Scientist: The target is a putative HicB-family nuclease with an RNase H fold, from Hyphomicrobiales, possibly just one domain of it.

Target sequence: MTVTYTIHLRPEPEGGFTVLVPALPEVVSYGETREEAVEHGREAIQAVLEYYDAEGIARPEDVVPLVERVTVAA

Starting minibinder: NEALRPGRLRIRFKSPGKYRIFVIDPLDLEDYREIEVEVKAENLNQDVYVEVPERFAILVVSEDGKPARAEIEYRRLN

Folding the sequences together gives this model.
């Protein structure tokens, strides 16, 4: 049985991606490539969920943000 | 030589309290570094900075071990 959490990949100016997890805002990761960032994000989520399980803390439900683009006058 | 900690986290708390920040090797949870911080109401806008290796997990908890909400931003050091 697997569980899925949404991640947000933020490209960094000097390269790589910061990984944020809407459902676990205390979790952050980084990878040099998109694939590495996803891998590091997965590892960090698993580690935090193992802590939750060990402490008897309920895992949060996934949070799936909606993303919109808006145009404004400058 | 700071090559082993290429990143920096900026952590901002939304509530006063005593917190513990664990920087964990995600492949070995017993391998961690702990940072204790107390946040008072007048200090809610103060940032906590933590240098991190390329592979890490962060766990932020209140003093009682319950997960705590914090805003975390990553920045590559260069």
């Amino acid at each position: 049985m697997t569980v899925t959490y949404t991640i947000h990949l933020r490209p960094e100016p000097e390269g790589g991606f910061t990984v944020l997890v809407p459902a676990l805002p205390e979790v952050v990761s980084y990878g040099e490539t998109r694939e590495e960032a996803v891998e590091h994000g997965r590892e960090a989520i698993q580690a935090v969920l193992e802590y939750y399980d060990a402490e008897g803390i309920a895992r949060p439900e996934d949070v799936v943000p909606l993303v919109e683009r808006v145009t404004v006058a400058a | 030589n700071e090559a082993l900690r290429p990143g920096r986290l900026r952590i901002r708390f939304k509530s006063p309290g005593k917190y513990r920040i664990f920087v964990i090797d995600p492949l070995d949870l017993e391998d961690y570094r702990e940072i204790e911080v107390e946040v008072k109401a007048e200090n809610l806008n103060q940032d906590v900075y933590v240098e991190v290796p390329e592979r890490f997990a962060i766990l932020v908890v209140s003093e009682d071990g319950k997960p705590a909400r914090a805003e975390i931003e990553y920045r590559r050091l260069n």

Where is the site?

Colleague: It spans the target's strands, including Val28, Ser29 and Tyr30, nearby loops, and a helical face running from Glu36 to Tyr52. All structures and outcomes here are computed, so binding is predicted and never measured.

Scientist: The first step makes the binder substitutions F56V and R69I. Phe56, on a strand, packs against target Val28 and Ser29, and Arg69, in a loop, against target Pro25.

Colleague: The pair is predicted to destabilize the complex, leaving no reliable pose. Valine may be too small to replace the ring. The starting sequence remains the working design.

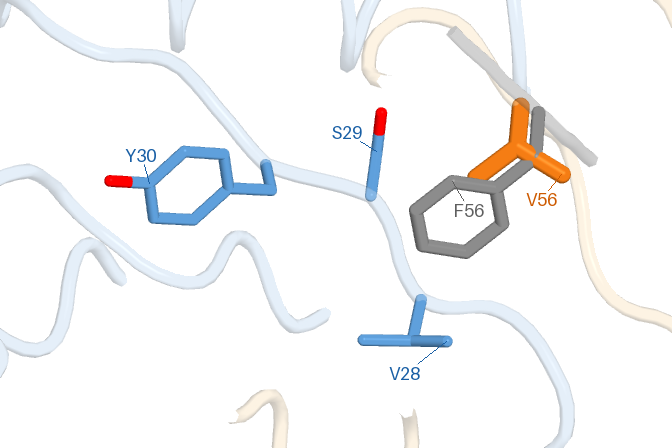
F56V near target Val28, Ser29 and Tyr30, with the old side chain gray, the new one orange and target residues blue. The close-ups each come from a single predicted structure, whose polar contacts are dashed; the description keeps to bonds found in a majority of the models.

Scientist: What about R55W with L59Y? Loop residue Arg55 lies against target His40 and forms a salt bridge with Glu43. Strand residue Leu59 contacts target Tyr51.

Colleague: They are predicted to destabilize the complex greatly, and its pose becomes uncertain. Tryptophan cannot supply the bridge's positive charge, though tyrosine's bulk could also matter.

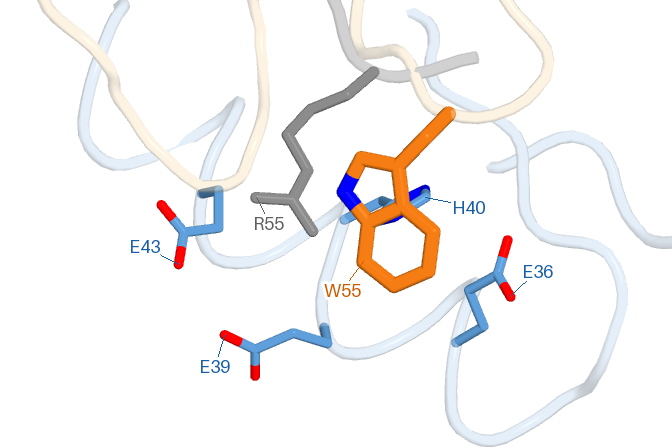
R55W near target Glu36, Glu39, His40 and Glu43.

Scientist: And E54Y with R69N? Glu54's loop sits near the target's like-charged Glu32 and Glu36, while Arg69 touches Pro25.

Colleague: Predicted stability is about the same. Tyr54 packs against target Tyr30, Gly31, Glu32, Glu36 and His40, hydrogen bonding to Glu36 and the Glu32 backbone. Asn69 only grazes Pro25. The effects may cancel, or both be small.

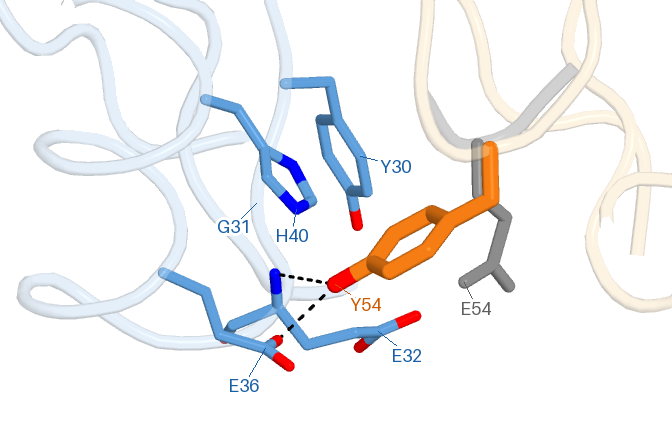
E54Y near target Tyr30, Gly31, Glu32, Glu36 and His40.

Scientist: Next are R55P and I72N. Arg55 bridges to target Glu43, and strand residue Ile72 rests on target Val28.

Colleague: A large destabilization is predicted, with no dependable pose. Proline removes the charge and constrains the backbone, while polar asparagine probably suits valine poorly.

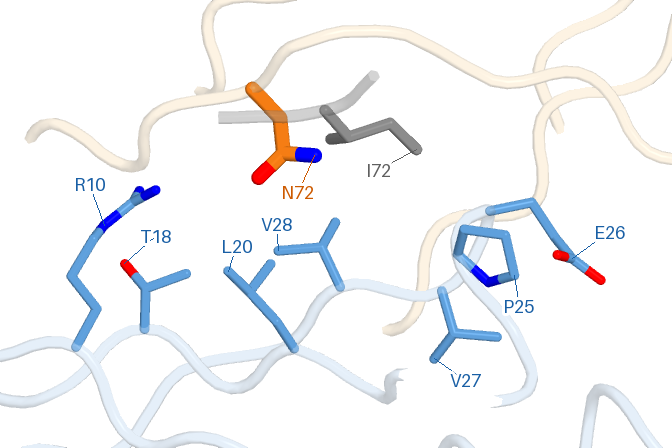
I72N near target Arg10, Thr18, Leu20 and Pro25 through Val28.

Scientist: Suppose F56V comes with L59R, changing the contacts with target Val28, Ser29 and Tyr51?

Colleague: That is predicted to destabilize the complex severely, and no clear pose emerges. It fares worse than F56V with R69I, suggesting that charge is costly at binder position 59.

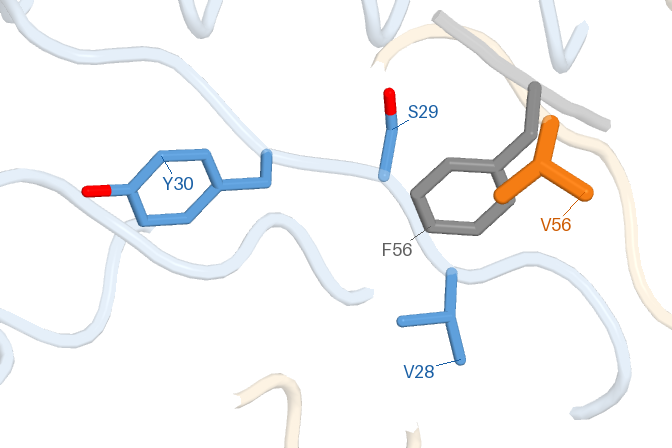
F56V beside target Val28, Ser29 and Tyr30.

Scientist: How about F56H and R69S, where the old residues meet target Val28, Ser29 and Pro25?

Colleague: They are predicted to destabilize the complex and leave the pose unresolved. Histidine keeps a ring, but perhaps one too small and polar.

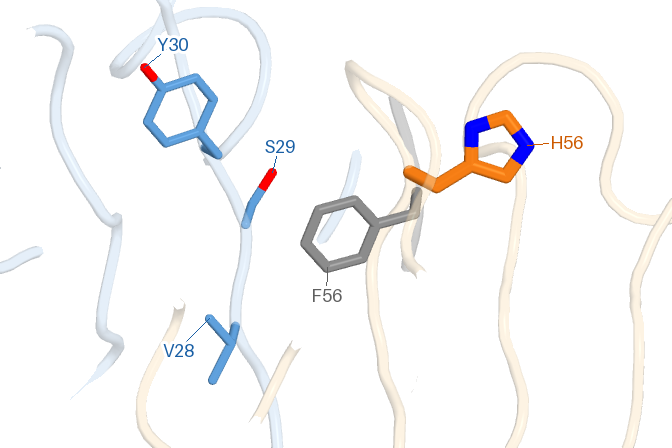
F56H near target Val28, Ser29 and Tyr30.

Scientist: Then L59K with R76Y? Leu59 contacts target Tyr51, and strand residue Arg76 forms a salt bridge with target Glu32.

Colleague: The prediction is strong destabilization, without a trustworthy pose. Adding charge to a hydrophobic contact and removing a salt bridge could each contribute.

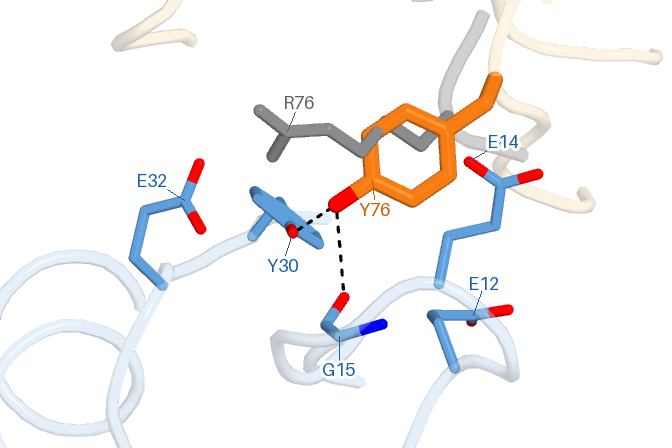
R76Y near target Glu12, Glu14, Gly15, Tyr30 and Glu32.

Scientist: What of L29F and L59H? Binder Leu29, in a loop, packs against target Ala47 and Glu50, and Leu59 against Tyr51.

Colleague: Together they are predicted to destabilize the complex, with the binder's placement uncertain. Rigid rings may fit this helix less well than leucines.

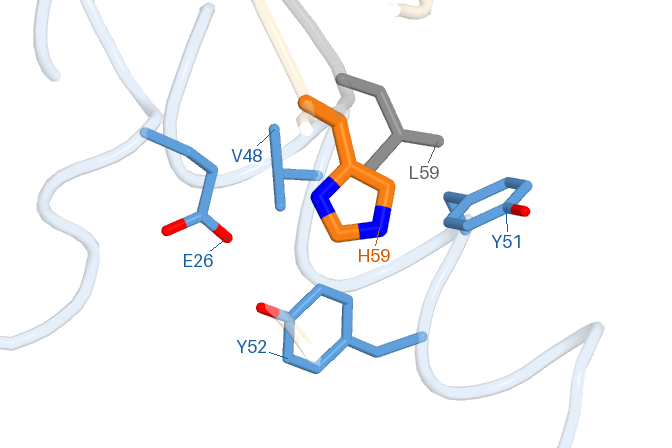
L59H near target Glu26, Val48, Tyr51 and Tyr52.

Scientist: And L59F with A68L? Leu59 lies on target Tyr51, while loop residue Ala68 just brushes target Glu26.

Colleague: Destabilization is predicted, again without a reliable pose. Both side chains grow, so crowding is plausible. Hydrophobicity alone may not suffice at position 59.

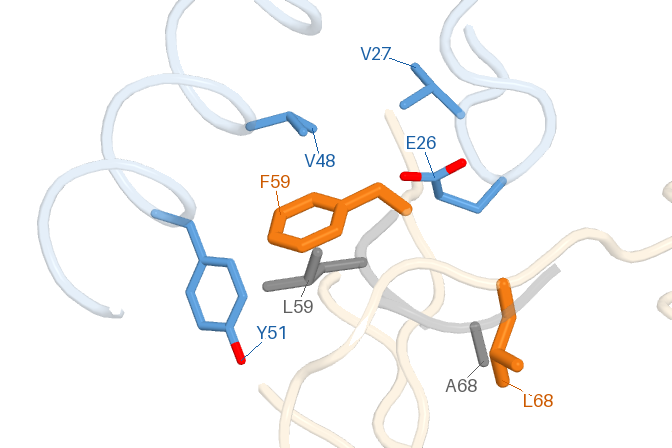
L59F and A68L near target Glu26, Val27, Val48 and Tyr51.

Scientist: A3I and D28N change binder loop residues with no consistent target contact. What happens?

Colleague: The complex is predicted to be about as stable as before. Neither new residue engages the target. Binder Arg69 loses its packing on Pro25, which suggests that contact matters little.

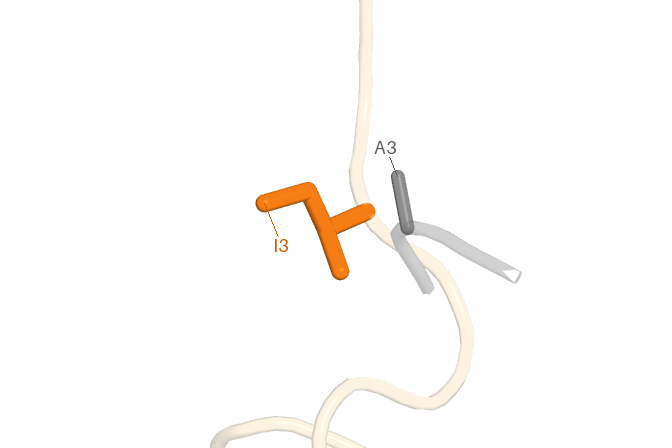
A3I, with no target residue close enough to draw.

Scientist: Now G7A and Y74F, both on strands. Gly7 has no lasting target contact, and Tyr74 packs against target Tyr30.

Colleague: This pair is predicted to stabilize the complex greatly, and becomes the working design. Phe74 packs against target Thr18, Val28 and Tyr30, with a backbone hydrogen bond to Arg10. Binder Val60 gains a backbone-to-backbone bond with target Glu26, while Arg69 leaves Pro25. Losing the hydroxyl may let the ring settle in, though Ala7, still making no steady contact, could help by stiffening its strand.

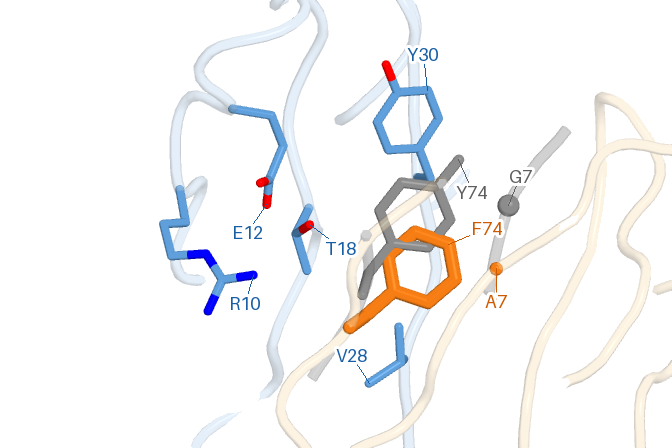
Y74F and G7A, with target Arg10, Glu12, Thr18, Val28 and Tyr30.

Scientist: From that design, what do R55K and A68R do? Arg55 contacts target His40 and Glu43, and Ala68 hardly reaches Glu26.

Colleague: They are predicted to destabilize the complex sharply, and the pose is lost. Lysine keeps the charge, so arginine's shape may matter, or Arg68 may be too bulky.

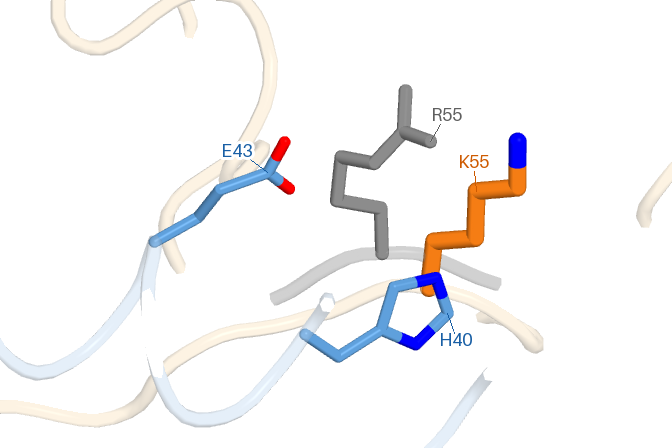
R55K near target His40 and Glu43.

Scientist: Consider A70V with F74Y. Strand residue Ala70 grazes target Pro25 and Glu26, and Phe74 covers Thr18, Val28 and Tyr30.

Colleague: A large destabilization is predicted, with no settled pose. The restored hydroxyl may be unwelcome, although this step alone cannot separate the substitutions.

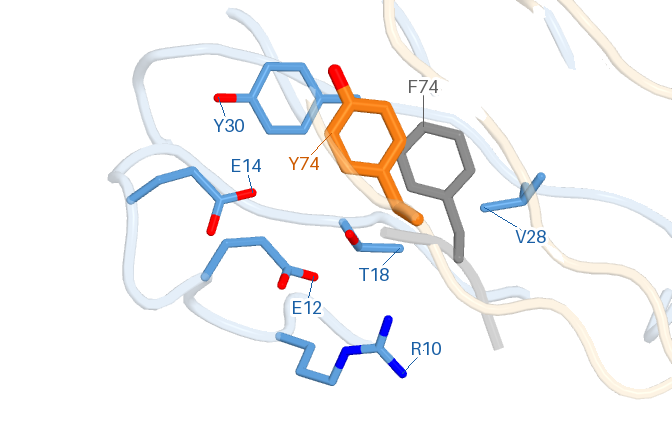
F74Y near target Arg10, Glu12, Glu14, Thr18, Val28 and Tyr30.

Scientist: And A70M with R75Y? Ala70 skims target Pro25 and Glu26, and its strand-mate Arg75 skims Glu14.

Colleague: These are predicted to destabilize the complex markedly, leaving the pose in doubt. Such light contacts don't explain it, though methionine might be too long.

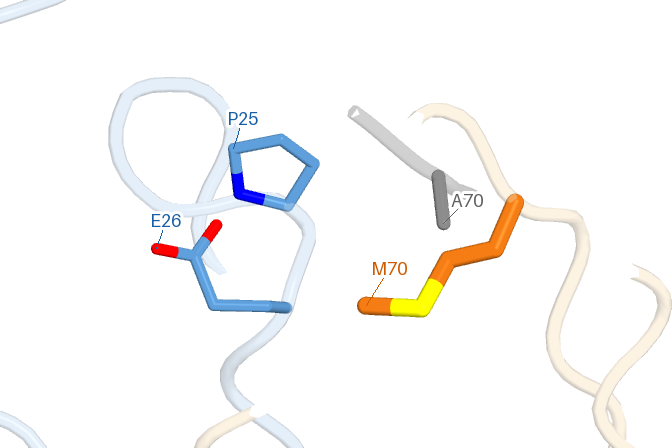
A70M near target Pro25 and Glu26.

Scientist: What about R5N and I58D, both on strands? Arg5 forms a salt bridge with target Glu32, and Ile58 pairs its backbone with target Val28.

Colleague: Strong destabilization is predicted, with no credible pose. One substitution removes a positive charge, and the other adds aspartate, a poor strand former, facing an acidic target.

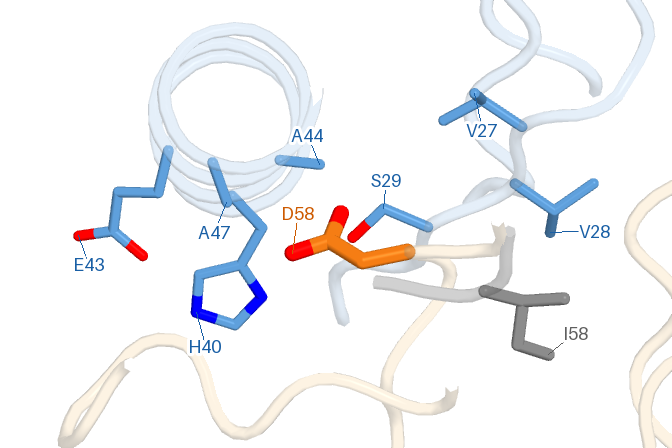
I58D, laid onto the earlier design's pose, near target Val27, Val28, Ser29, His40, Glu43, Ala44 and Ala47.

Scientist: Take E54L with F56L. Glu54 is near target Glu36. Phe56 packs against Ser29 and Tyr30, with a backbone hydrogen bond to Ser29.

Colleague: They are predicted to destabilize the complex greatly. Leu54 only brushes target Tyr30 and His40, and Leu56 keeps the hydrogen bond but loses the packing. Binder Arg55 stops packing on Glu43, and Val60 loses its bond to Glu26. The phenyl ring may help seat the whole strand.

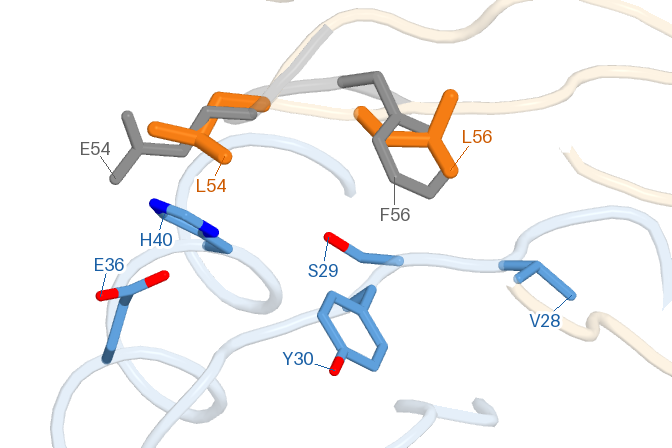
F56L and E54L near target Val28, Ser29, Tyr30, Glu36 and His40.

Scientist: And F56E with F74I? Between them, those rings cover target Thr18, Val28, Ser29 and Tyr30.

Colleague: The prediction is severe destabilization, with no firm pose. Neither glutamate nor isoleucine is likely to reproduce that flat packing surface.

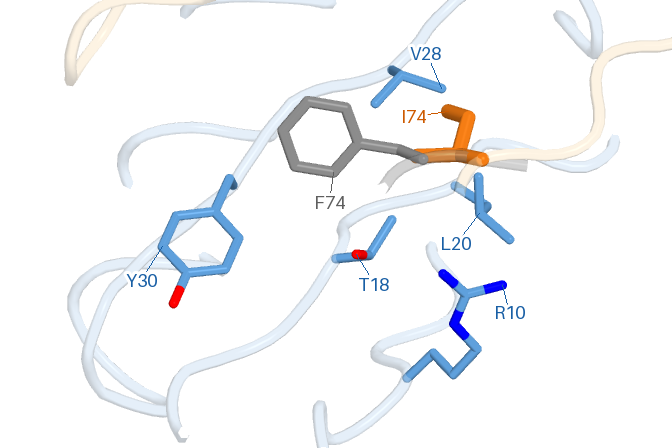
F74I, laid onto the earlier design's pose, near target Arg10, Thr18, Leu20, Val28 and Tyr30.

Scientist: Then P6K with A70V? Strand residue Pro6 has no steady target contact, and Ala70 lightly touches Pro25 and Glu26.

Colleague: The pair is predicted to stabilize the complex and is carried forward. Val70 packs against target Glu26, Lys6 makes no consistent contact, and binder Val61 loses its packing on Tyr51. Valine may fill a small gap, or replacing proline may help the strand. A70V's presence here also points to F74Y as the likelier cause of their earlier joint loss.

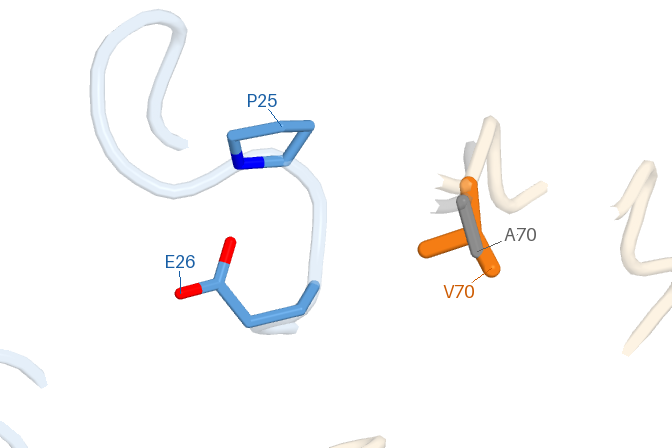
A70V near target Pro25 and Glu26.

Scientist: Which design is best overall?

Colleague: That one, carrying P6K, G7A, A70V and Y74F. It is predicted to form a far more stable complex than the start, with a confidently modelled interface.

Final sequence: NEALRKARLRIRFKSPGKYRIFVIDPLDLEDYREIEVEVKAENLNQDVYVEVPERFAILVVSEDGKPARVEIEFRRLN

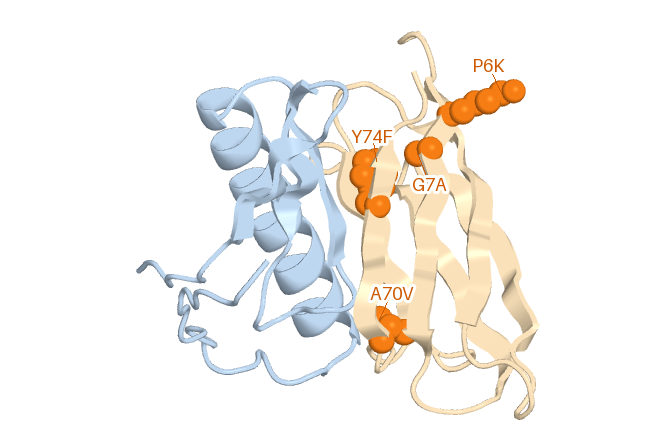
The final complex, with the target pale blue, the binder pale orange and side chains that differ from the start as orange spheres.

Scientist: So what does this target want?

Colleague: The predictions favor a binder strand whose Ile58 and Val60 pair backbones with target Val28 and Glu26. They favor phenylalanines at binder positions 56 and 74 against the target's strands, leucines at 29 and 59 against its helix, and Val70 and Ile72 near its Glu26 and Val28. Binder Arg55 and Arg76 complement target Glu43 and Glu32.

Substitutions came in pairs, so individual roles remain inferences. Still, the predictions argue against replacing those phenylalanines or Arg55, putting rings or positive charges at 59, or making 58 or 72 polar. Extra contacts alone, as with Tyr54, need not improve predicted binding.